Client: My target is a SnoaL-like protein from Microbacteriaceae: MEYEQVRELLLQQWTYTGGPNESKASELYHDDVVLEFPQSDEWFQGKINQQGWRERYPAKLDFQPQEIRGSGDLWVAEGLLSYDGGEPLHYVKILEFRGDKVARETLYFADSFPAPQWRQPWAAKGPRPKRQHDLPEHVMGGN

My starting nanobody, numbered sequentially along the chain, is: DVQLVESGGGLVQPGGSLRLSCAASESISGIFLMAWYRQGPGEQRELVAVITNIGWTLYADSVKGRFTISRDNAKNMVYLLMSNLRPEDTAVYYCNRGNRGPWGQGTQVTVSS

Computed backbone of the complex, before any changes:
Amino acid sequence: MEYEQVRELLLQQWTYTGGPNESKASELYHDDVVLEFPQSDEWFQGKINQQGWRERYPAKLDFQPQEIRGSGDLWVAEGLLSYDGGEPLHYVKILEFRGDKVARETLYFADSFPAPQWRQPWAAKGPRPKRQHDLPEHVMGGN
Amino acid sequence: DVQLVESGGGLVQPGGSLRLSCAASESISGIFLMAWYRQGPGEQRELVAVITNIGWTLYADSVKGRFTISRDNAKNMVYLLMSNLRPEDTAVYYCNRGNRGPWGQGTQVTVSS
């Protein structure tokens, strides 16, 4: 898989997640996809199976992707997720491709926490260094 | 919640061009996903184009190569430039932040055959 292909698949998923067309949010998956949630010790077999519980999710989900990186069949997406407009959580989504579709996805969630003061003298100041797949400047306008 | 007002629709001949505008009541620089949707007579609302605050774009297959989405965070505007318009592009066009309500009134685009 190439960066642009993975980005397009994930953007489609994020566009349709939490709305009326969950089937379009799932088009990136193989029919036999395995979704894994290690923190809750759960896994779900099959695209249709995972659509079943996502369609019934009791809260509105809002994904805010920040980073996509990887090569070949292994990719990682990072970002923020909120439920019903609540405080954002961090997520890490690990994607294993077979051809042009996802065969396995592993998802982790993490709460934010304040930076500990005791290590502030070692912490860098200012913006983080850019990664190689940052947005082209001319597309973002003045931001 | 941000208020979104669509404008720029009208009557146009096949092959013509139009630019739709979406004015936001608040800063959009922090809004990850802005999108254009459309709804034709008796049809379901469908996605047309997406732009993120980091410049990623997505287009429906039916409009690829003809439509261009853009955003101007300084002016709090989102645009849809429509070129080579066809009668099947006739619809009410809506701007929204990630396929979520509430929906605005939209702006009517009519392509006469």
């Amino acid at each position: 898989m190439e960066y642009e292909q993975v980005r397009e698949l994930l953007l489609q998923q994020w566009t349709y997640t939490g709305g009326p067309n969950e089937s379009k949010a799932s088009e990136l998956y193989h029919d036999d996809v395995v979704l894994e949630f290690p923190q809750s010790d759960e896994w779900f077999q099959g695209k249709i199976n995972q659509q079943g519980w996502r369609e019934r999710y009791p809260a509105k989900l809002d994904f805010q992707p920040q980073e996509i990186r990887g090569s070949g069949d292994l990719w990682v997406a990072e970002g923020l997720l909120s439920y019903d407009g609540g405080e954002p959580l961090h997520y890490v989504k690990i994607l294993e491709f077979r051809g042009d579709k996802v065969a396995r996805e592993t998802l982790y969630f993490a709460d934010s926490f304040p930076a500990p003061q005791w290590r502030q003298p070692w912490a860098a100041k200012g913006p983080r260094p850019k990664r190689q797949h940052d947005l082209p400047e001319h597309v973002m306008g003045g931001n | 919640d941000v208020q979104l007002v669509e404008s720029g629709g009208g009557l146009v001949q096949p092959g013509g061009s139009l630019r739709l505008s979406c004015a936001a009541s608040e800063s959009i620089s922090g809004i990850f996903l802005m999108a254009w949707y459309r709804q034709g007579p008796g049809e379901q609302r469908e996605l047309v184009a997406v732009i993120t605050n980091i410049g990623w774009t997505l287009y429906a297959d039916s409009v690829k190569g003809r439509f261009t989405i853009s955003r101007d965070n300084a002016k709090n505007m989102v645009y849809l430039l429509m070129s080579n318009l066809r009668p099947e592009d006739t619809a009410v066009y809506y701007c929204n932040r990630g396929n979520r309500g509430p929906w605005g009134q939209g702006t009517q685009v009519t392509v006469s055959s």

Consultant: All the structures and binding effects here are predicted by computation, not measured in a laboratory.

Client: Where does the first trial, L58F/R100H, stand relative to the starting design?

Consultant: Behind it in predicted binding. The binder's Leu58, in CDR2, rests on target Leu11 and Gln12, while its Arg100, in CDR3, hydrogen-bonds to the backbone of target Leu61 and lies against Asp62. The variant has no reliable docking position, and either mutation could be responsible. The start remains the working design.

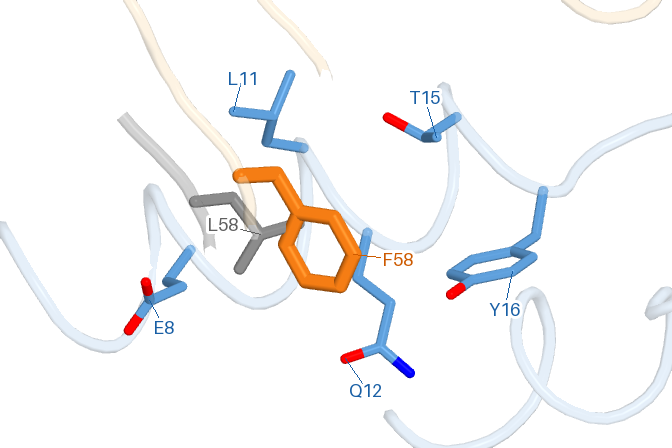
L58F near target Leu11, Gln12 and Thr15, with the old side chain gray, the new one orange and target residues blue. These views use one predicted model apiece and draw its polar contacts as dashes; the description keeps to bonds found in a majority of the models.

Client: Should L58W go into the affinity-maturation round?

Consultant: No; it is predicted to undermine binding severely. The complex becomes uncertain, which suggests that tryptophan is too bulky for leucine's place against the target's Leu11 helix.

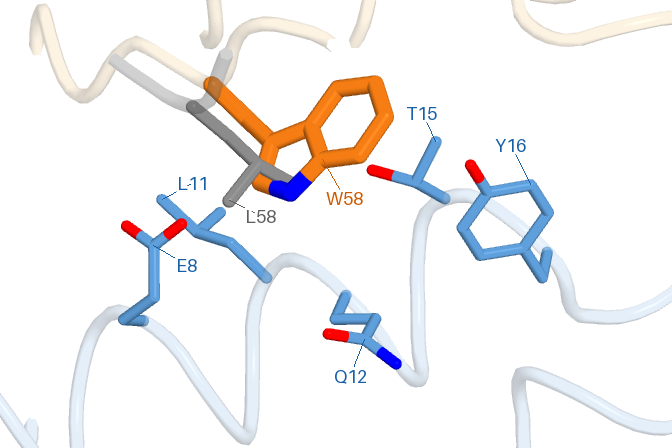
L58W beside target Leu11, Gln12 and Tyr16.

Client: What does N53W/W56V do to binding?

Consultant: It weakens modelled binding greatly, leaving no dependable pose. In CDR2, Asn53 only grazes target Asn143, but Trp56 covers target Arg7, Trp14 and Ile68. Losing that broad ring could be costly, as could adding bulk at 53.

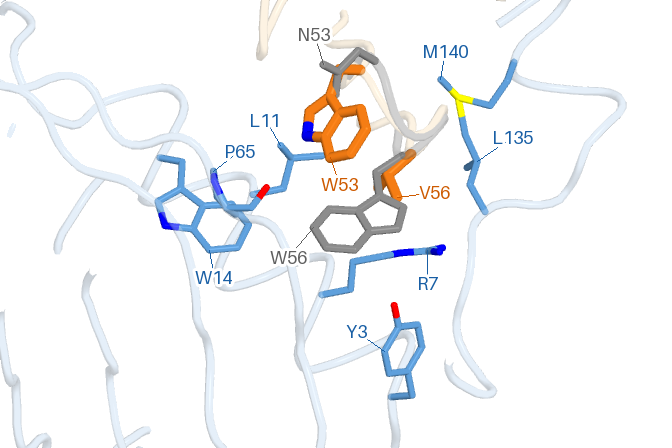
N53W/W56V laid onto the earlier design's pose, near target Arg7, Trp14 and Met140.

Client: What's the likely effect of T52Y?

Consultant: A predicted gain in binding. In CDR2, Thr52 touches target Leu11. Tyrosine keeps that contact, reaches target Pro65, and hydrogen-bonds to both the backbone and side chain of target Thr15. A ring tipped with a hydroxyl seems to suit this partly greasy, partly polar spot. The binder shifts, bringing its Trp56 onto target Leu11 and its Leu58 off Gln12. This becomes the working design.

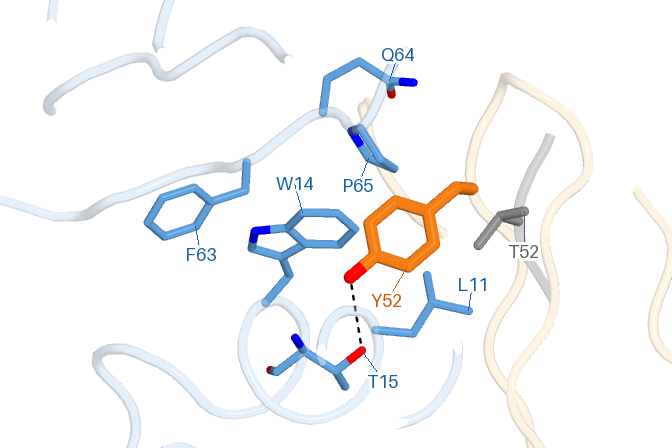
T52Y among target Leu11, Thr15 and Pro65.

Client: Can I order Y52R without worrying about losing binding?

Consultant: No, binding is predicted to drop steeply. The binder can no longer be placed with confidence. Arginine has reach and can donate hydrogen bonds, but its charged, flexible chain is probably a poor substitute for a ring between target Leu11 and Pro65.

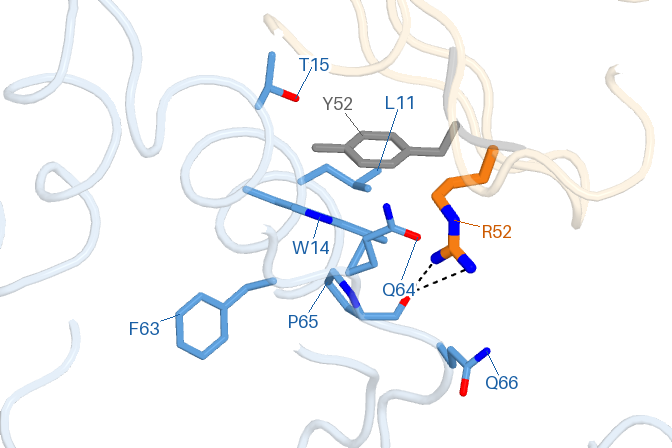
Y52R near target Leu11, Thr15 and Pro65.

Client: Would you expect T57E/N99Q to loosen the binder's hold?

Consultant: No, the predicted hold is about the same. Position 57, in CDR2, only brushes target Leu11 with either residue. In CDR3, Asn99 skims target Pro20, whereas Gln99 bonds through its backbone to target Lys60, with no evident net benefit. Neither mutation is kept.

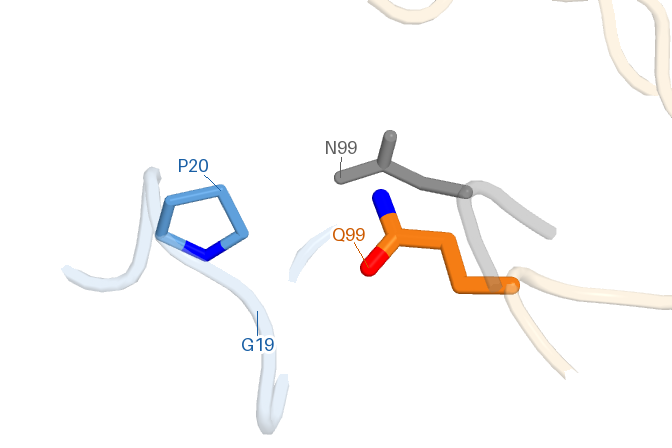
N99Q beside target Gly19 and Pro20.

Client: Where does F32V/L58Y stand against the working design?

Consultant: Far behind in the predictions, with no settled pose. Phe32, in CDR1, lies along the target strand from Asp62 to Gln64, and Leu58 now meets target Thr15. Valine would cover less of the strand and tyrosine may crowd the helix, but their effects cannot be separated.

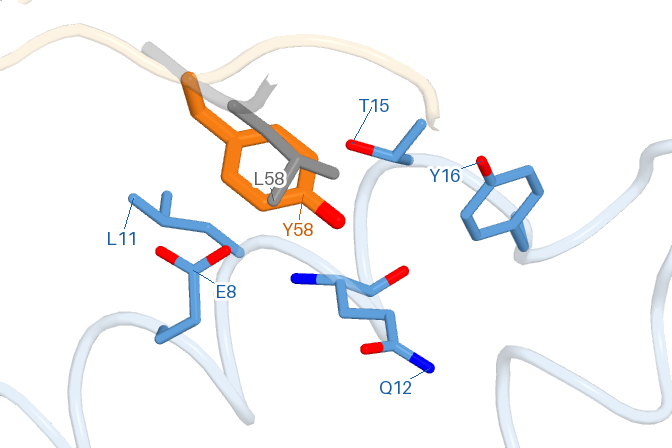
L58Y beside target Leu11, Thr15 and Tyr16.

Client: Should I54H/W56Y go into the maturation round?

Consultant: No; it seems to cost a great deal of predicted binding. In CDR2, Ile54 sits on target Pro65, and Trp56 spans target Arg7, Leu11, Pro65 and Ile68. No trustworthy complex emerges, perhaps because more polar replacements suit this largely hydrophobic patch poorly.

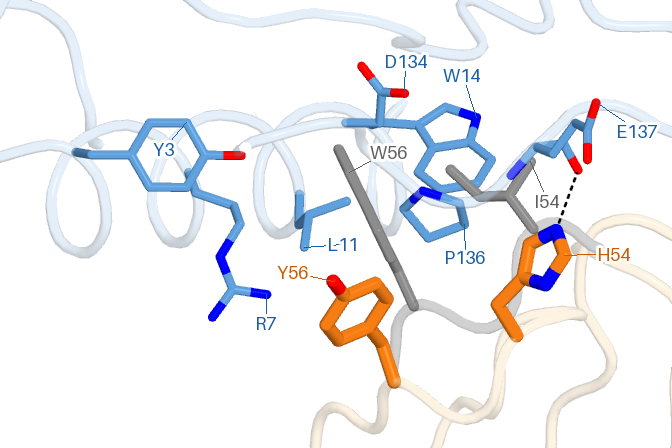
I54H/W56Y with target Arg7, Leu11, Trp14 and Pro136.

Client: What does V50F do to binding?

Consultant: It sharply weakens computed binding and leaves the docking unresolved. Val50, in CDR2, makes only glancing contact with target Thr15, but that apparently does not mean there is room for a phenyl ring.

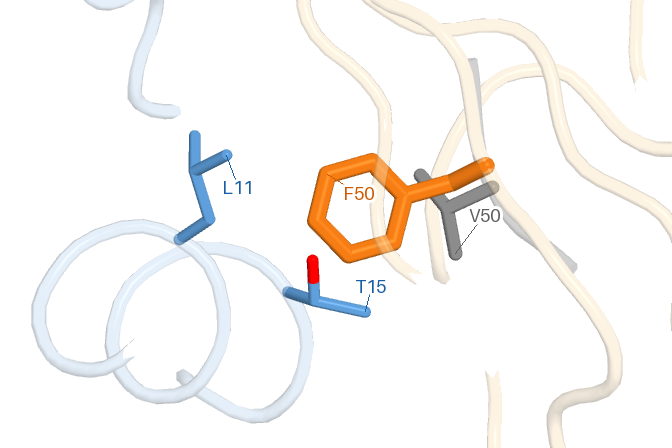
V50F near target Leu11 and Thr15.

Client: What's the likely effect of L33K?

Consultant: A gain in predicted binding. Leu33, in CDR1, has no steady partner, while lysine forms a salt bridge with target Asp62, plausibly putting an idle position to use. The binder's Asn99 also gains a hydrogen bond to the backbone of target Gly18, and its Arg100 is no longer close to the like-charged target Lys60. L33K joins T52Y in the working design.

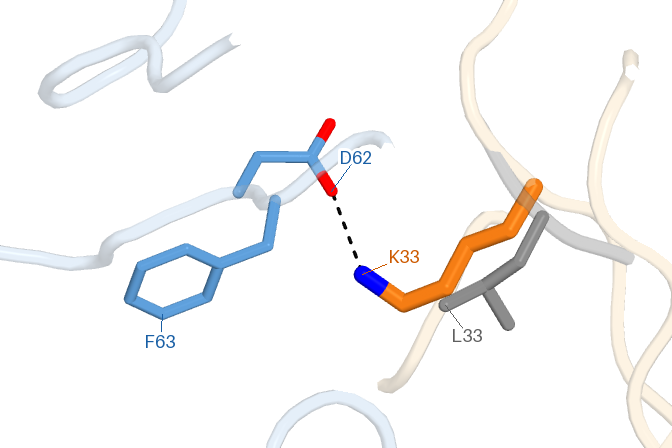
L33K beside target Asp62 and Phe63.

Client: Can I order Y52T/I54E without risking binding?

Consultant: No, binding is expected to fall heavily, and the pose becomes unreliable. Threonine gives up the ring that reaches target Pro65 and the hydroxyl placed at Thr15, while glutamate puts a charge where Ile54 meets that proline. Either could hurt.

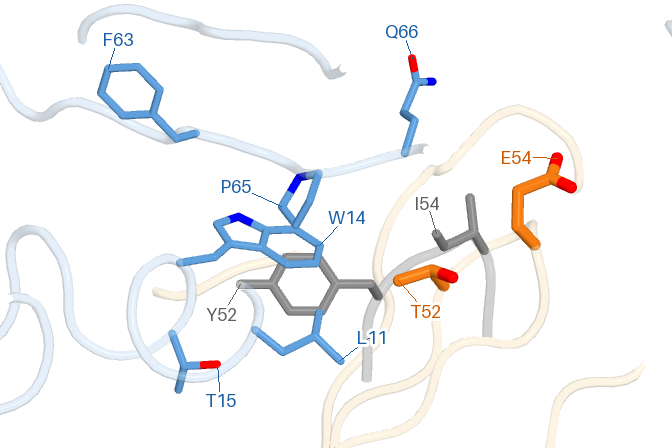
Y52T/I54E near target Leu11, Thr15 and Pro65.

Client: Would you expect I54L/N99T to loosen the hold?

Consultant: No, it is predicted to tighten it. Where Ile54 touches target Pro65, Leu54 lies against Gln64 and bonds to it through its own backbone. Thr99 only skims the target's Gly18 to Pro20 loop, losing asparagine's hydrogen bond.

The binder's Lys33 and Arg100 lose their salt bridges to target Asp62, but Lys33 now bonds to the backbone of target Trp14. The backbone of binder Phe32 bonds to Asp62, and binder Asp1 pairs with target Lys60. Neither mutation can take the credit alone, and both enter the working design.

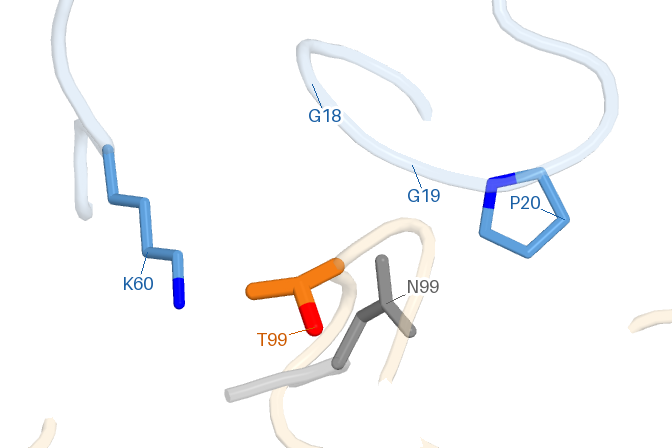
N99T beside target Gly18, Gly19, Pro20 and Lys60.

Client: Where does T57W stand relative to that design?

Consultant: Level with it in predicted binding. Thr57 has only faint contact with target Arg7 and Leu11. Tryptophan reaches target Gly142, but the binder's Asp1 salt bridge and Leu54 backbone bond disappear, possibly offsetting any benefit. Thr57 stays.

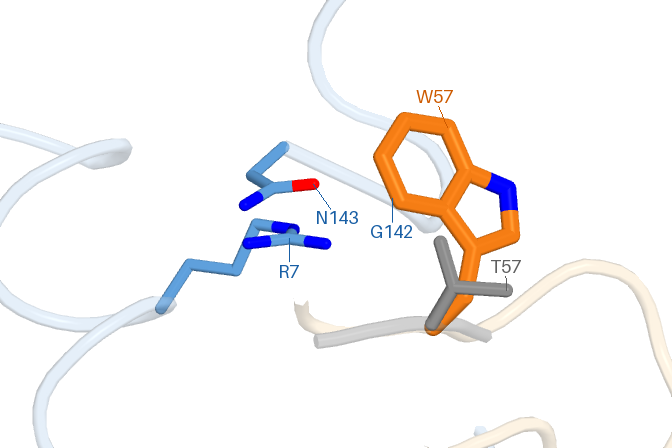
T57W near target Arg7, Gly142 and Asn143.

Client: Should F32H go into the maturation round?

Consultant: No; it seems to undermine modelled binding badly. Phe32 now covers target Asp62, Phe63, Gln64, Leu80 and Pro88. Histidine hydrogen-bonds to Asp62 and the Phe63 backbone, but loses Leu80 and Pro88. The binder shifts, and its Lys33 regains the Asp62 salt bridge while releasing the backbone of target Thr15. The new polar contacts apparently cannot replace the hydrophobic fit.

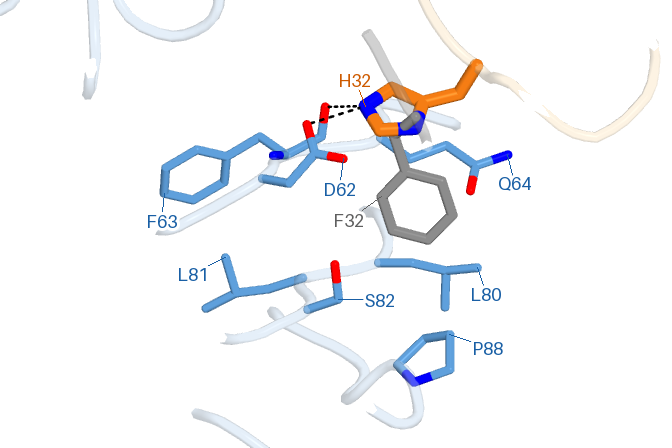
F32H among target Asp62, Phe63, Gln64, Leu80 and Pro88.

Client: What does L54S do to binding?

Consultant: It weakens predicted binding. Serine still touches target Gln64, but the backbone bond is gone. Nearby, binder Trp56 gains target Trp14 while losing Gln66 and its bond to the Pro65 backbone. Leucine may help seat this stretch of CDR2 against the strand.

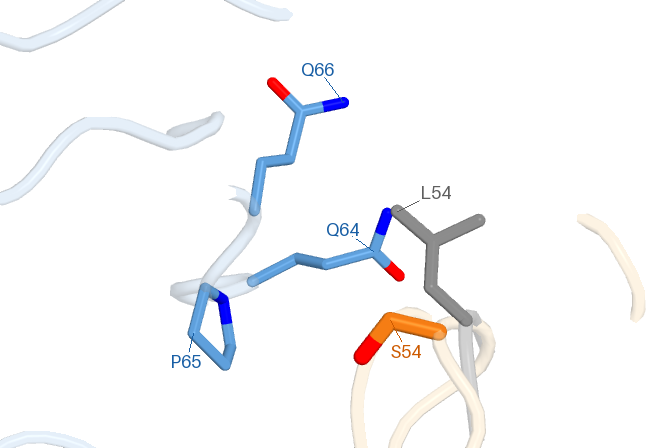
L54S beside target Gln64, Pro65 and Gln66.

Client: What's the likely effect of V50L/G98H?

Consultant: A large predicted loss in binding, with no convincing pose. Val50 now rests on target Thr15, and Gly98, in CDR3, skirts the target loop from Thr17 to Pro20. Both mutations add bulk, so crowding at either site is plausible.

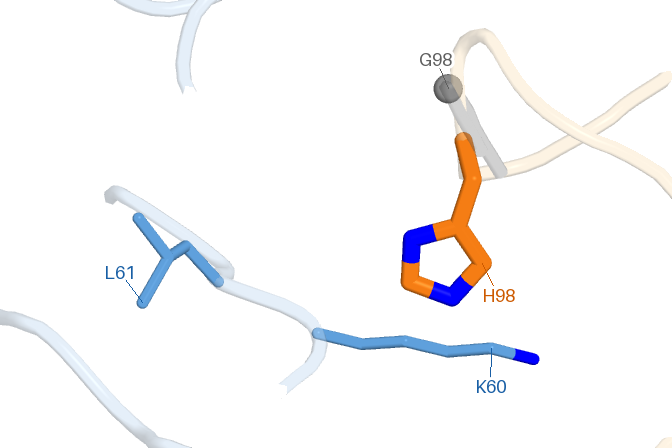
G98H near target Lys60 and Leu61.

Client: Can I order Y52T alone without losing binding?

Consultant: No, computed binding drops a long way, and the docking becomes doubtful. Tyr52 now touches target Leu11, Phe63, Gln64 and Pro65 while bonding to Thr15, and threonine is presumably too short to link that helix and strand. The starting design has Thr52 too, so the later mutations may depend on the pose tyrosine brings.

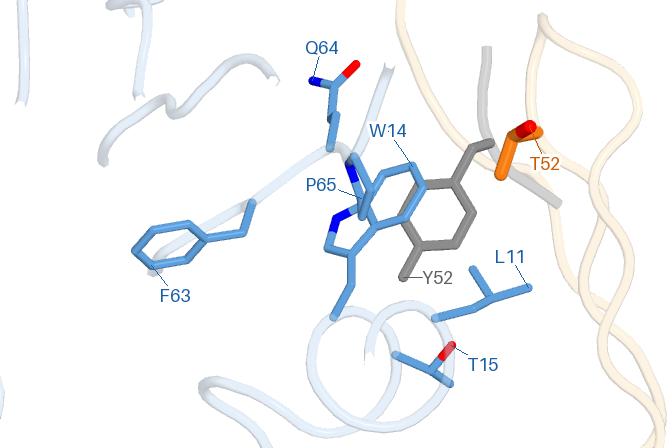
Y52T among target Leu11, Thr15, Phe63 and Pro65.

Client: Would you expect L54Y to loosen the hold?

Consultant: Yes, the predicted hold loosens greatly. With no credible pose, there are no new contacts to explain it, though tyrosine may be too large for leucine's place against target Gln64. Leu54 stays.

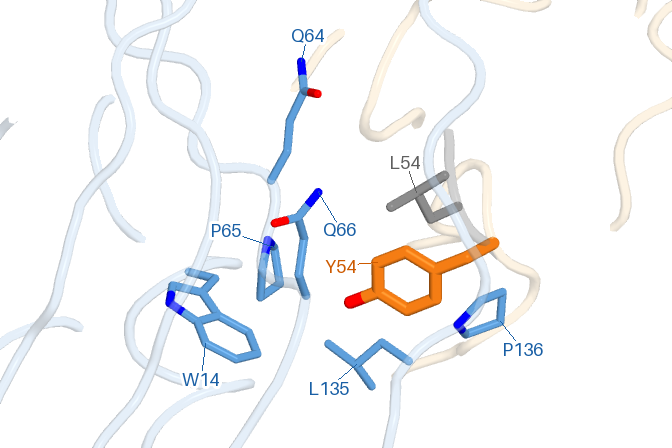
L54Y near target Gln64, Pro65 and Gln66.

Client: Which design is best overall?

Consultant: The one carrying L33K/T52Y/I54L/N99T, which has a confidently modelled interface and is predicted to bind far better than the start: DVQLVESGGGLVQPGGSLRLSCAASESISGIFKMAWYRQGPGEQRELVAVIYNLGWTLYADSVKGRFTISRDNAKNMVYLLMSNLRPEDTAVYYCNRGTRGPWGQGTQVTVSS

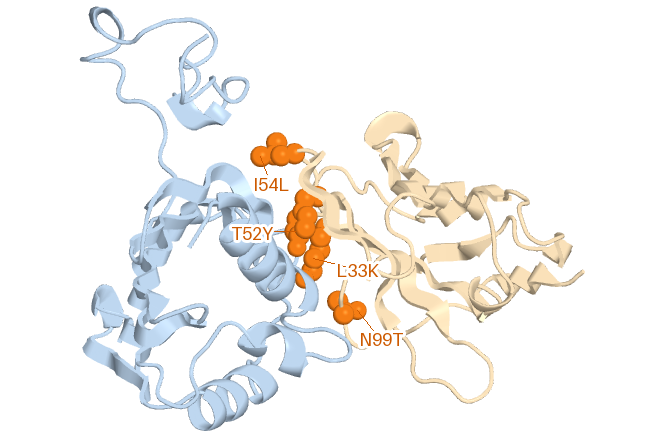
The final complex, with the target pale blue, the binder pale orange and side chains that differ from the start as orange spheres.

Client: What does this target want from a binder?

Consultant: The predictions favor covering both its helix around Leu11 and Thr15 and its strand from Asp62 to Ile68. On the binder, Tyr52 links the two with a ring and a hydroxyl, and Phe32 provides a hydrophobic face for the strand, Leu80 and Pro88. Trp56 spreads over both helix and strand, though it is never changed alone.

They favor lysine at 33, which ends up bonding to the backbone of target Trp14, Thr15 and Thr17, and moderate aliphatic side chains at Val50, Leu54 and Leu58. Around that core, binder Asp1, Lys64, Arg97 and Arg100 pair with target Lys60, Glu8, Asp62 and Glu22, respectively. Position 57 looks tolerant.

The predictions argue against phenylalanine at 50, tryptophan at 58, serine or tyrosine at 54, and replacing Tyr52 with threonine or arginine. They also discourage trading Phe32's hydrophobic coverage for extra hydrogen bonds.